# Side-chain swaps in a minibinder against an LprI-like protein

The target is the lysozyme inhibitor LprI-like N-terminal domain-containing protein from Gammaproteobacteria.

Target sequence: MRFLFSLTALLIAFQTYSDELPTCMENAQTQLEINQCAGINLLTVRSKLENLLEKIKYAYKSASPEFLTKLDVSQKAWEKSLKADMEMKYPLEDKRLQYGSVYPMCASGFESRLVLARIEFLKEWLKGHEDGDVCSGSIMHSYSIQRDCSDIGK

Starting binder: GVLRYILEQLLALYAVVQALKAEGVDEELFQMISEVLLDFVMRMFEVYDDSGVDLSDPEDVERFIEYLREVMRPYVEEFERLVEEARRRQ

All structures and binding outcomes here are computer predictions, not measurements.

Variant 1. On a quick pass, Leu11 to Phe is predicted to hurt binding badly. In the binder's first helix, leucine only grazes target Ile40, whereas the new ring rests against target Phe14. Binder Leu3 also loses target Leu43, so the extra bulk may disturb how the helix sits. The starting design remains the current lead.

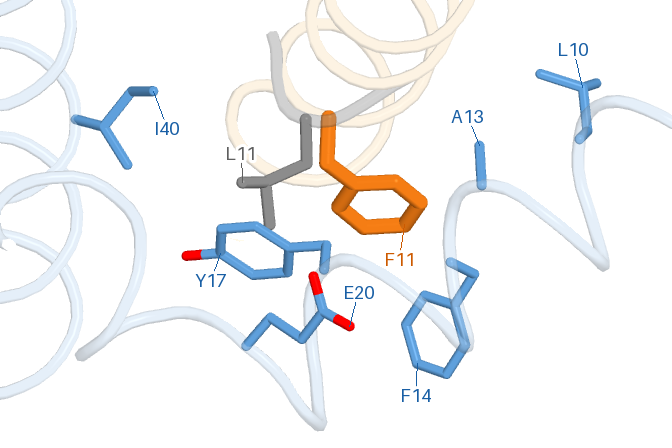
Leu11 to Phe, with the old side chain gray, the new one orange, and target residues including Phe14 and Ile40 blue. Throughout, dashed lines are the polar contacts of just the one model drawn; a bond that most other predictions lack is treated as absent in the text.

Variant 2. Predicted affinity for the Tyr14 to Met variant drops sharply. The first-helix tyrosine lies against target Cys24 and Ile40; methionine keeps Ile40 but trades Cys24 for Gln36. Binder Leu37 loses target Gln36, and new contacts from binder Leu11 and Ala12 do not compensate. A flexible chain may be a poor substitute for tyrosine's flat, hydroxyl-tipped ring.

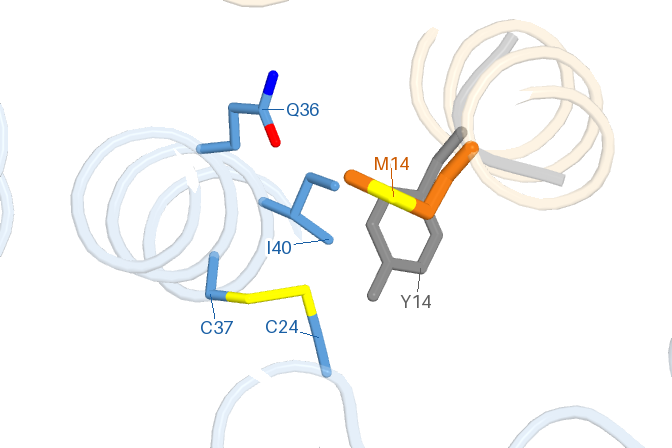
Tyr14 to Met, beside target Cys24, Gln36, Cys37 and Ile40.

Variant 3. The model estimates that Ser34 to Val leaves binding about the same. This second-helix serine touches target Leu32 and has a backbone hydrogen bond with Gln36. Valine lacks that bond but touches target Leu32, Glu33 and Gln36. The binder shifts, gaining contacts at Phe30 and Gln31 and shedding some at Leu38, Met42 and Phe45, perhaps an even trade.

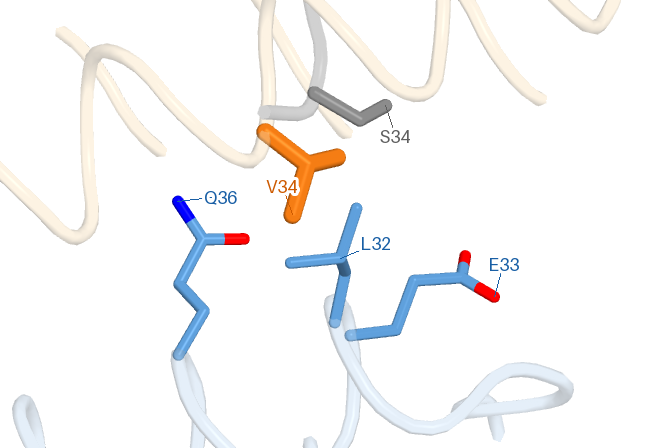
Ser34 to Val, beside target Leu32, Glu33 and Gln36.

Variant 4. At first look, Leu38 to Asn seems to hurt predicted binding. From the second helix, leucine nestles against target Leu32, Asn35 and Gln36. Asparagine hydrogen-bonds to the Leu32 backbone but gives up Asn35. The bond probably fails to repay the lost hydrophobic packing and the cost of taking an amide out of water.

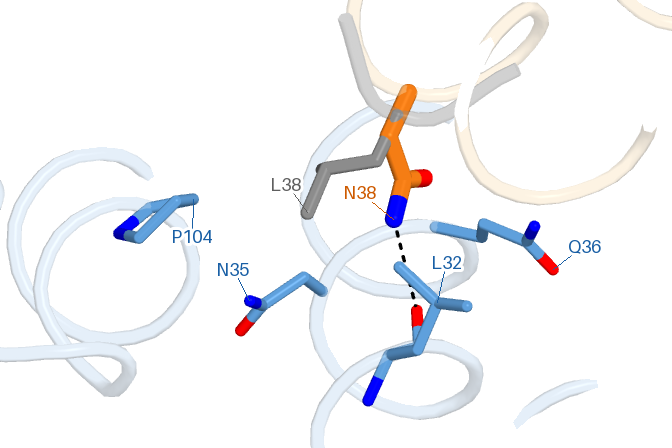
Leu38 to Asn, among target Leu32, Asn35, Gln36 and Pro104.

Variant 5. Predicted affinity for Phe45 to Thr holds roughly steady. The second-helix ring covers target Gly39, Leu42 and Leu43, while threonine only brushes Leu43 and Arg46. The binder repositions, and its Leu3, Ile6 and Leu7 all leave target Leu43. The contacts do not explain why this costs so little.

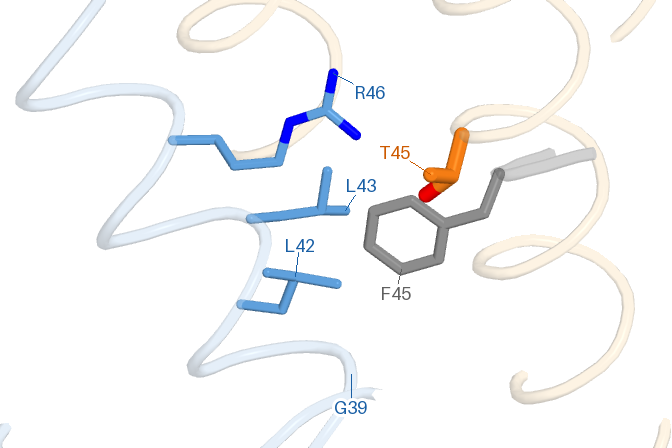
Phe45 to Thr, facing target Gly39, Leu42, Leu43 and Arg46.

Variant 6. The model estimates that Tyr14 to Phe greatly diminishes binding. The ring still meets target Cys24 and Ile40, and binder Ala15 gains target Ala13, so the contacts offer no clear cause. Both phenylalanine and methionine lack tyrosine's hydroxyl, which suggests that this group matters, although no hydrogen bond to the target is evident.

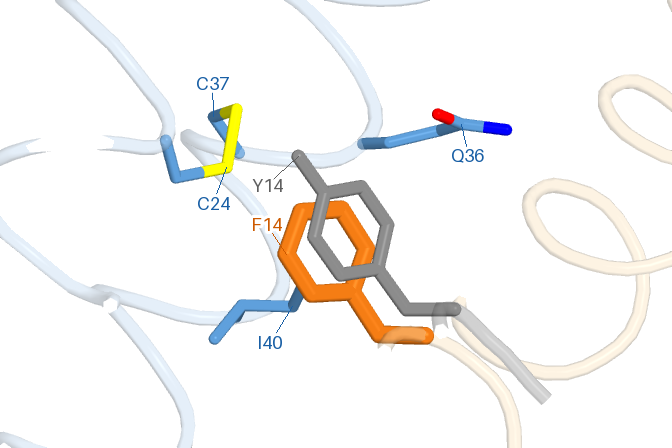
Tyr14 to Phe, beside target Cys24, Gln36, Cys37 and Ile40.

Variant 7. A quick computed check of Gln9 to Leu points to weaker binding. The first-helix glutamine leans on target Leu4, but leucine finds no lasting partner. The binder moves, separating its Leu37 from target Gln36 and its Met42 from target Pro104. The penalty may reflect that wider movement as much as the local loss.

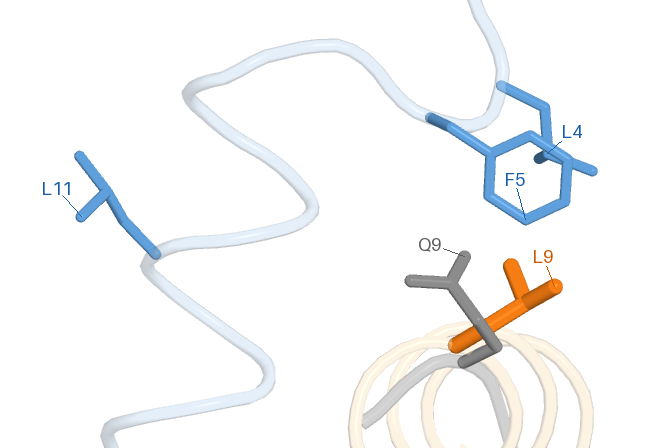
Gln9 to Leu, near target Leu4, Phe5 and Leu11.

Variant 8. Predicted affinity for Glu77 to Leu stays about the same. Neither side chain at this third-helix position keeps in touch with the target, which probably explains why removing the charge matters little. A new contact between binder Ala15 and target Tyr17 brings no evident benefit.

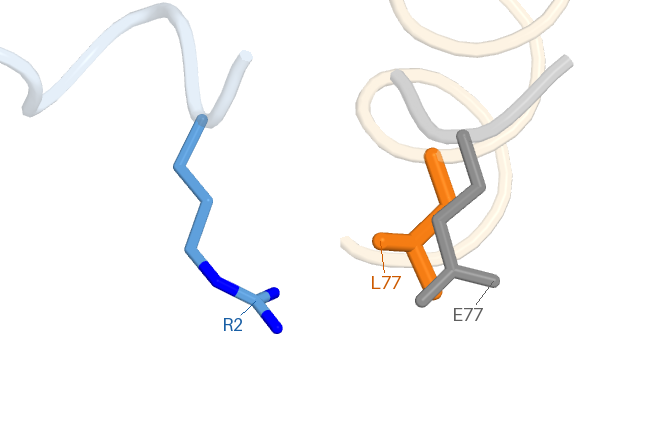
Glu77 to Leu, shown with target Arg2.

Variant 9. The model estimates that Leu3 to Phe boosts binding. Near the start of the first helix, leucine touches target Leu43, Arg46, Ser47 and Glu50. Phenylalanine narrows this to Arg46 and Glu50, keeping the backbone hydrogen bond to Glu50; its flat face may suit those long side chains. Binder Leu38 gains target Pro104, and binder Asp49 exchanges its salt bridge with target Arg46 for a backbone hydrogen bond with Lys83. Binder Phe45 and Tyr48 lose target Gly39 and Arg46, respectively. This variant becomes the current lead.

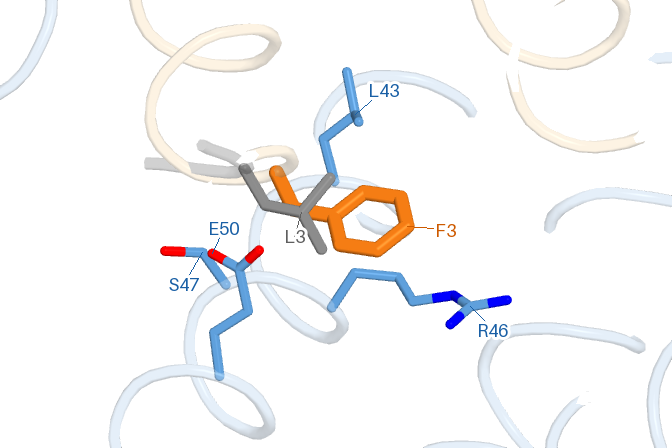
Leu3 to Phe, facing target Leu43, Arg46, Ser47 and Glu50.

Variant 10. On a quick pass, Arg4 to Lys seems neutral for predicted binding. Both residues are positively charged, and both hydrogen-bond to target Glu50 through the first helix's backbone, an interaction that should depend little on the side chain. The current lead keeps arginine.

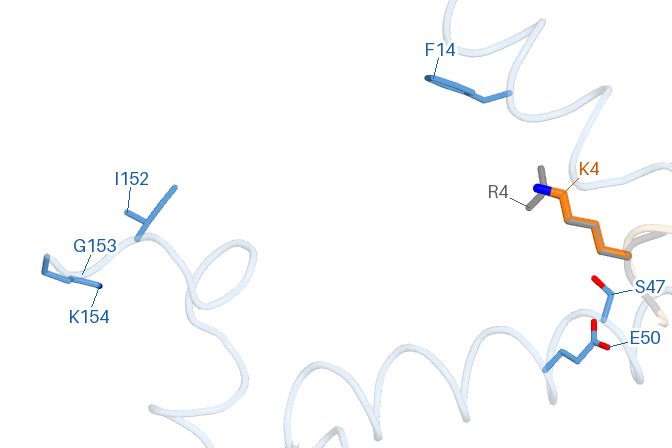
Arg4 to Lys, with target residues including Ser47 and Glu50.

Variant 11. Predicted affinity for Gln9 to Leu, now made on the lead carrying Phe3, is essentially unchanged. Here glutamine only skims the target's own Phe3 and Leu4, and leucine again has no stable contact. Unlike in variant 7, the binder stays put, suggesting that this swap's cost depends on its background.

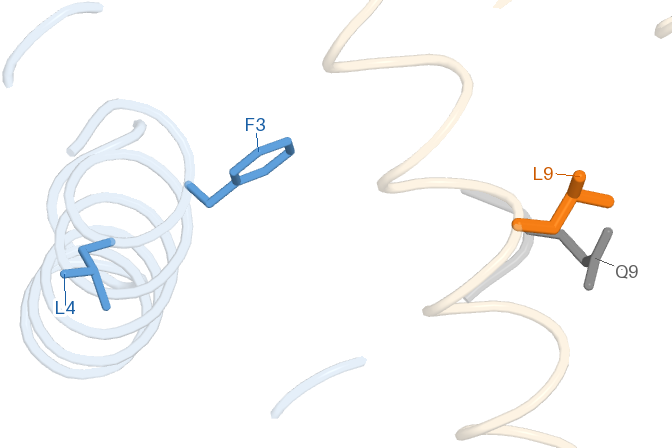
Gln9 to Leu, near target Phe3 and Leu4.

Variant 12. The model estimates that Ile6 to Met strengthens binding. Both side chains reach from the first helix to target Leu43. Elsewhere, binder Phe45 regains target Gly39, while binder Gln18 loses target Tyr17. Longer and unbranched, methionine may mould to the leucine more easily than isoleucine does. Met6 joins Phe3 in the current lead.

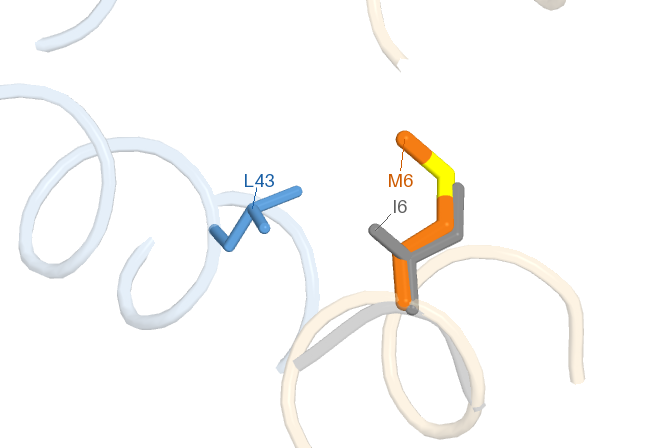
Ile6 to Met, beside target Leu43.

Variant 13. A first look at Leu37 to Asn predicts much weaker binding. The second-helix leucine presses against target Gln36, which asparagine hardly reaches. The binder shifts and loses the backbone hydrogen bonds linking its Arg4 to target Glu50 and its Ser34 to target Gln36. New first-helix contacts do not make up for this, so leucine's nonpolar bulk may help seat the whole interface.

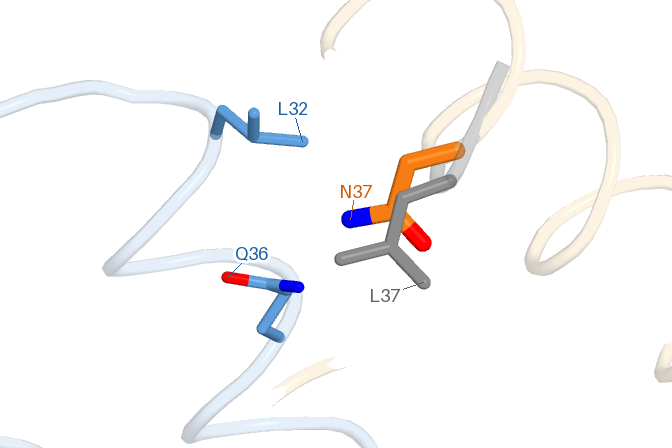
Leu37 to Asn near target Leu32 and Gln36, with the old binder overlaid on the new pose.

Variant 14. Predicted affinity for Leu10 to Ala stays level. The first-helix leucine sits against target Ile40 and Leu43, which alanine scarcely touches. Binder Phe3 and Leu7 pick up target Ser47 and Thr44, while binder Leu11 and Phe45 lose target Ile40 and Gly39. The gains may offset the missing packing.

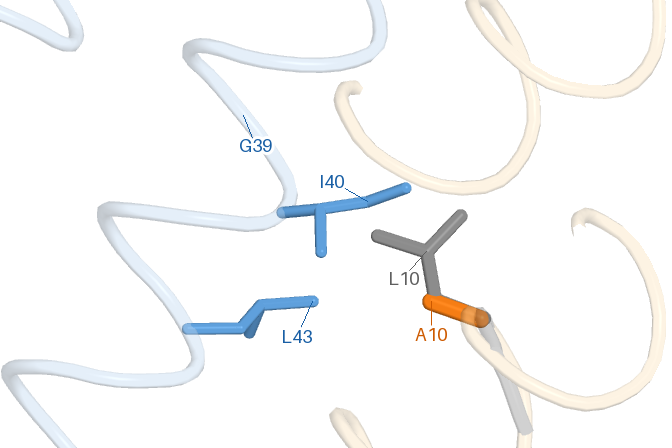
Leu10 to Ala, facing target Gly39, Ile40 and Leu43.

Variant 15. The model estimates that Arg4 to Gln makes little difference to binding. Glutamine keeps the backbone hydrogen bond to target Glu50 and adds a hydrogen bond to Ser47. Together with the lysine variant, this suggests that the backbone matters more here than the charge.

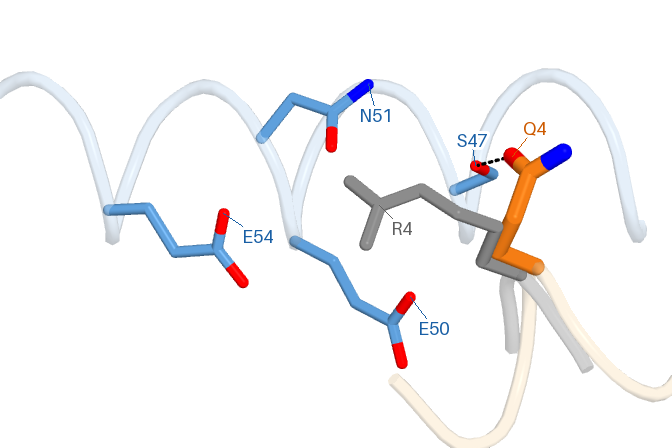
Arg4 to Gln, near target Ser47, Glu50, Asn51 and Glu54.

Variant 16. In a quick computed check, Phe45 to Gly seems binding-neutral. Removing the side chain erases its contacts with target Gly39, Leu42 and Leu43, and nothing visibly replaces them. As with threonine, the result implies that this ring contributes less than its size suggests.

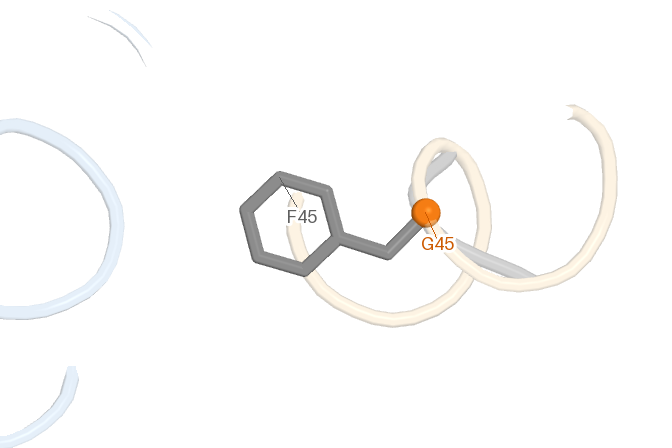
Phe45 to Gly, with the old binder overlaid on the new pose and no target residue close enough to draw.

Variant 17. Predicted affinity for Ser56 to Leu hardly moves. Serine, in a binder loop, touches target Asp72, and leucine extends to Lys76 as well. A greasy side chain probably gains little against these charged residues, and the swap is not kept.

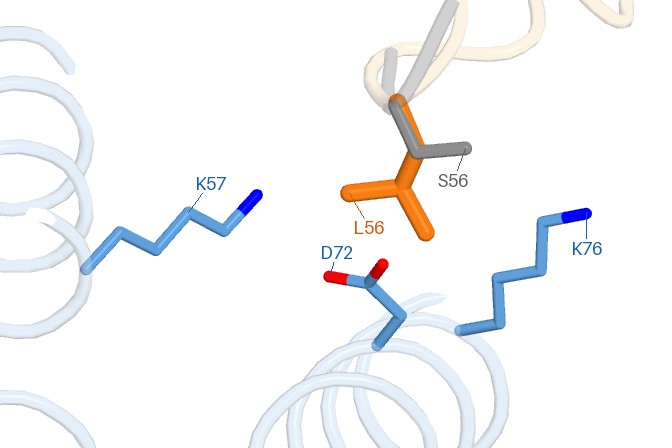
Ser56 to Leu near target Lys57, Asp72 and Lys76, with the old binder overlaid on the new pose.

Variant 18. The model estimates that Ser56 to Asn leaves binding much as it is. Asparagine touches target Asp72 just as serine does, without adding a hydrogen bond. This loop position appears to tolerate polar and nonpolar residues alike, and serine stays.

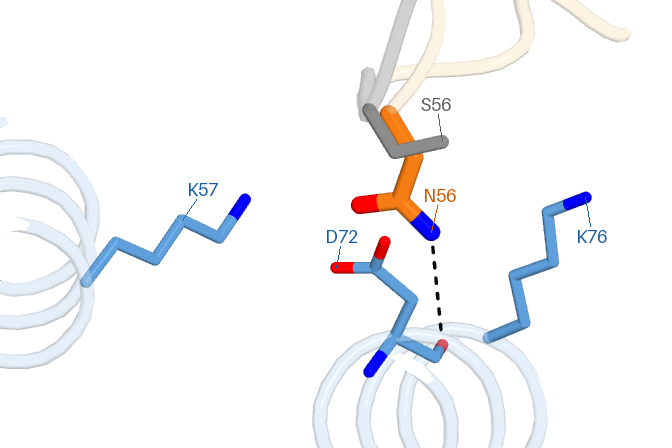
Ser56 to Asn, near target Lys57, Asp72 and Lys76.

The best design overall carries Leu3 to Phe and Ile6 to Met, and is predicted to bind far better than the start.

Final binder: GVFRYMLEQLLALYAVVQALKAEGVDEELFQMISEVLLDFVMRMFEVYDDSGVDLSDPEDVERFIEYLREVMRPYVEEFERLVEEARRRQ

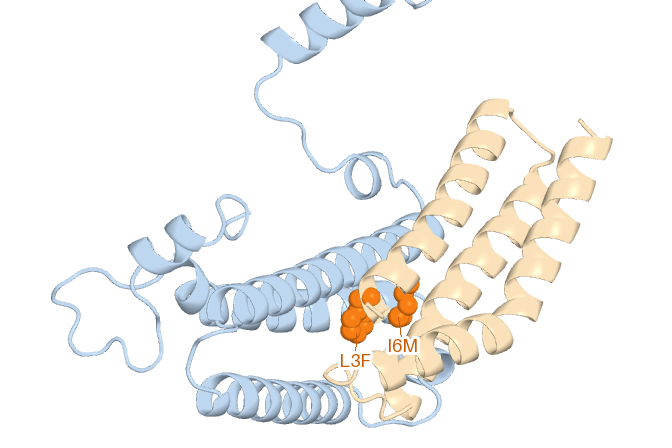
The final complex, with the target pale blue, the binder pale orange and the side chains that differ from the start as orange spheres.

Against this target, the predictions favor a largely nonpolar face built from the binder's first two helices. On the first, they prefer aromatic Phe3 against target Arg46 and Glu50, flexible Met6 against target Leu43, and Tyr14, hydroxyl included, against target Cys24 and Ile40. On the second, they favor hydrophobic Leu37 against target Gln36, and Leu38 against target Leu32, Asn35 and Pro104. Polar links surround this packing in the final model, including backbone hydrogen bonds to target Glu50 and untested salt bridges from binder Lys21 and Asp54 to target Glu33 and Lys76.

In the binder, the predictions argue against phenylalanine at position 11, methionine or phenylalanine at 14, and asparagine at 37 or 38. Leucine at 9 is harmful or neutral depending on the background. Positions 4, 10, 34, 45, 56 and 77 tolerate the individual swaps tried, but gain no clear predicted affinity from them.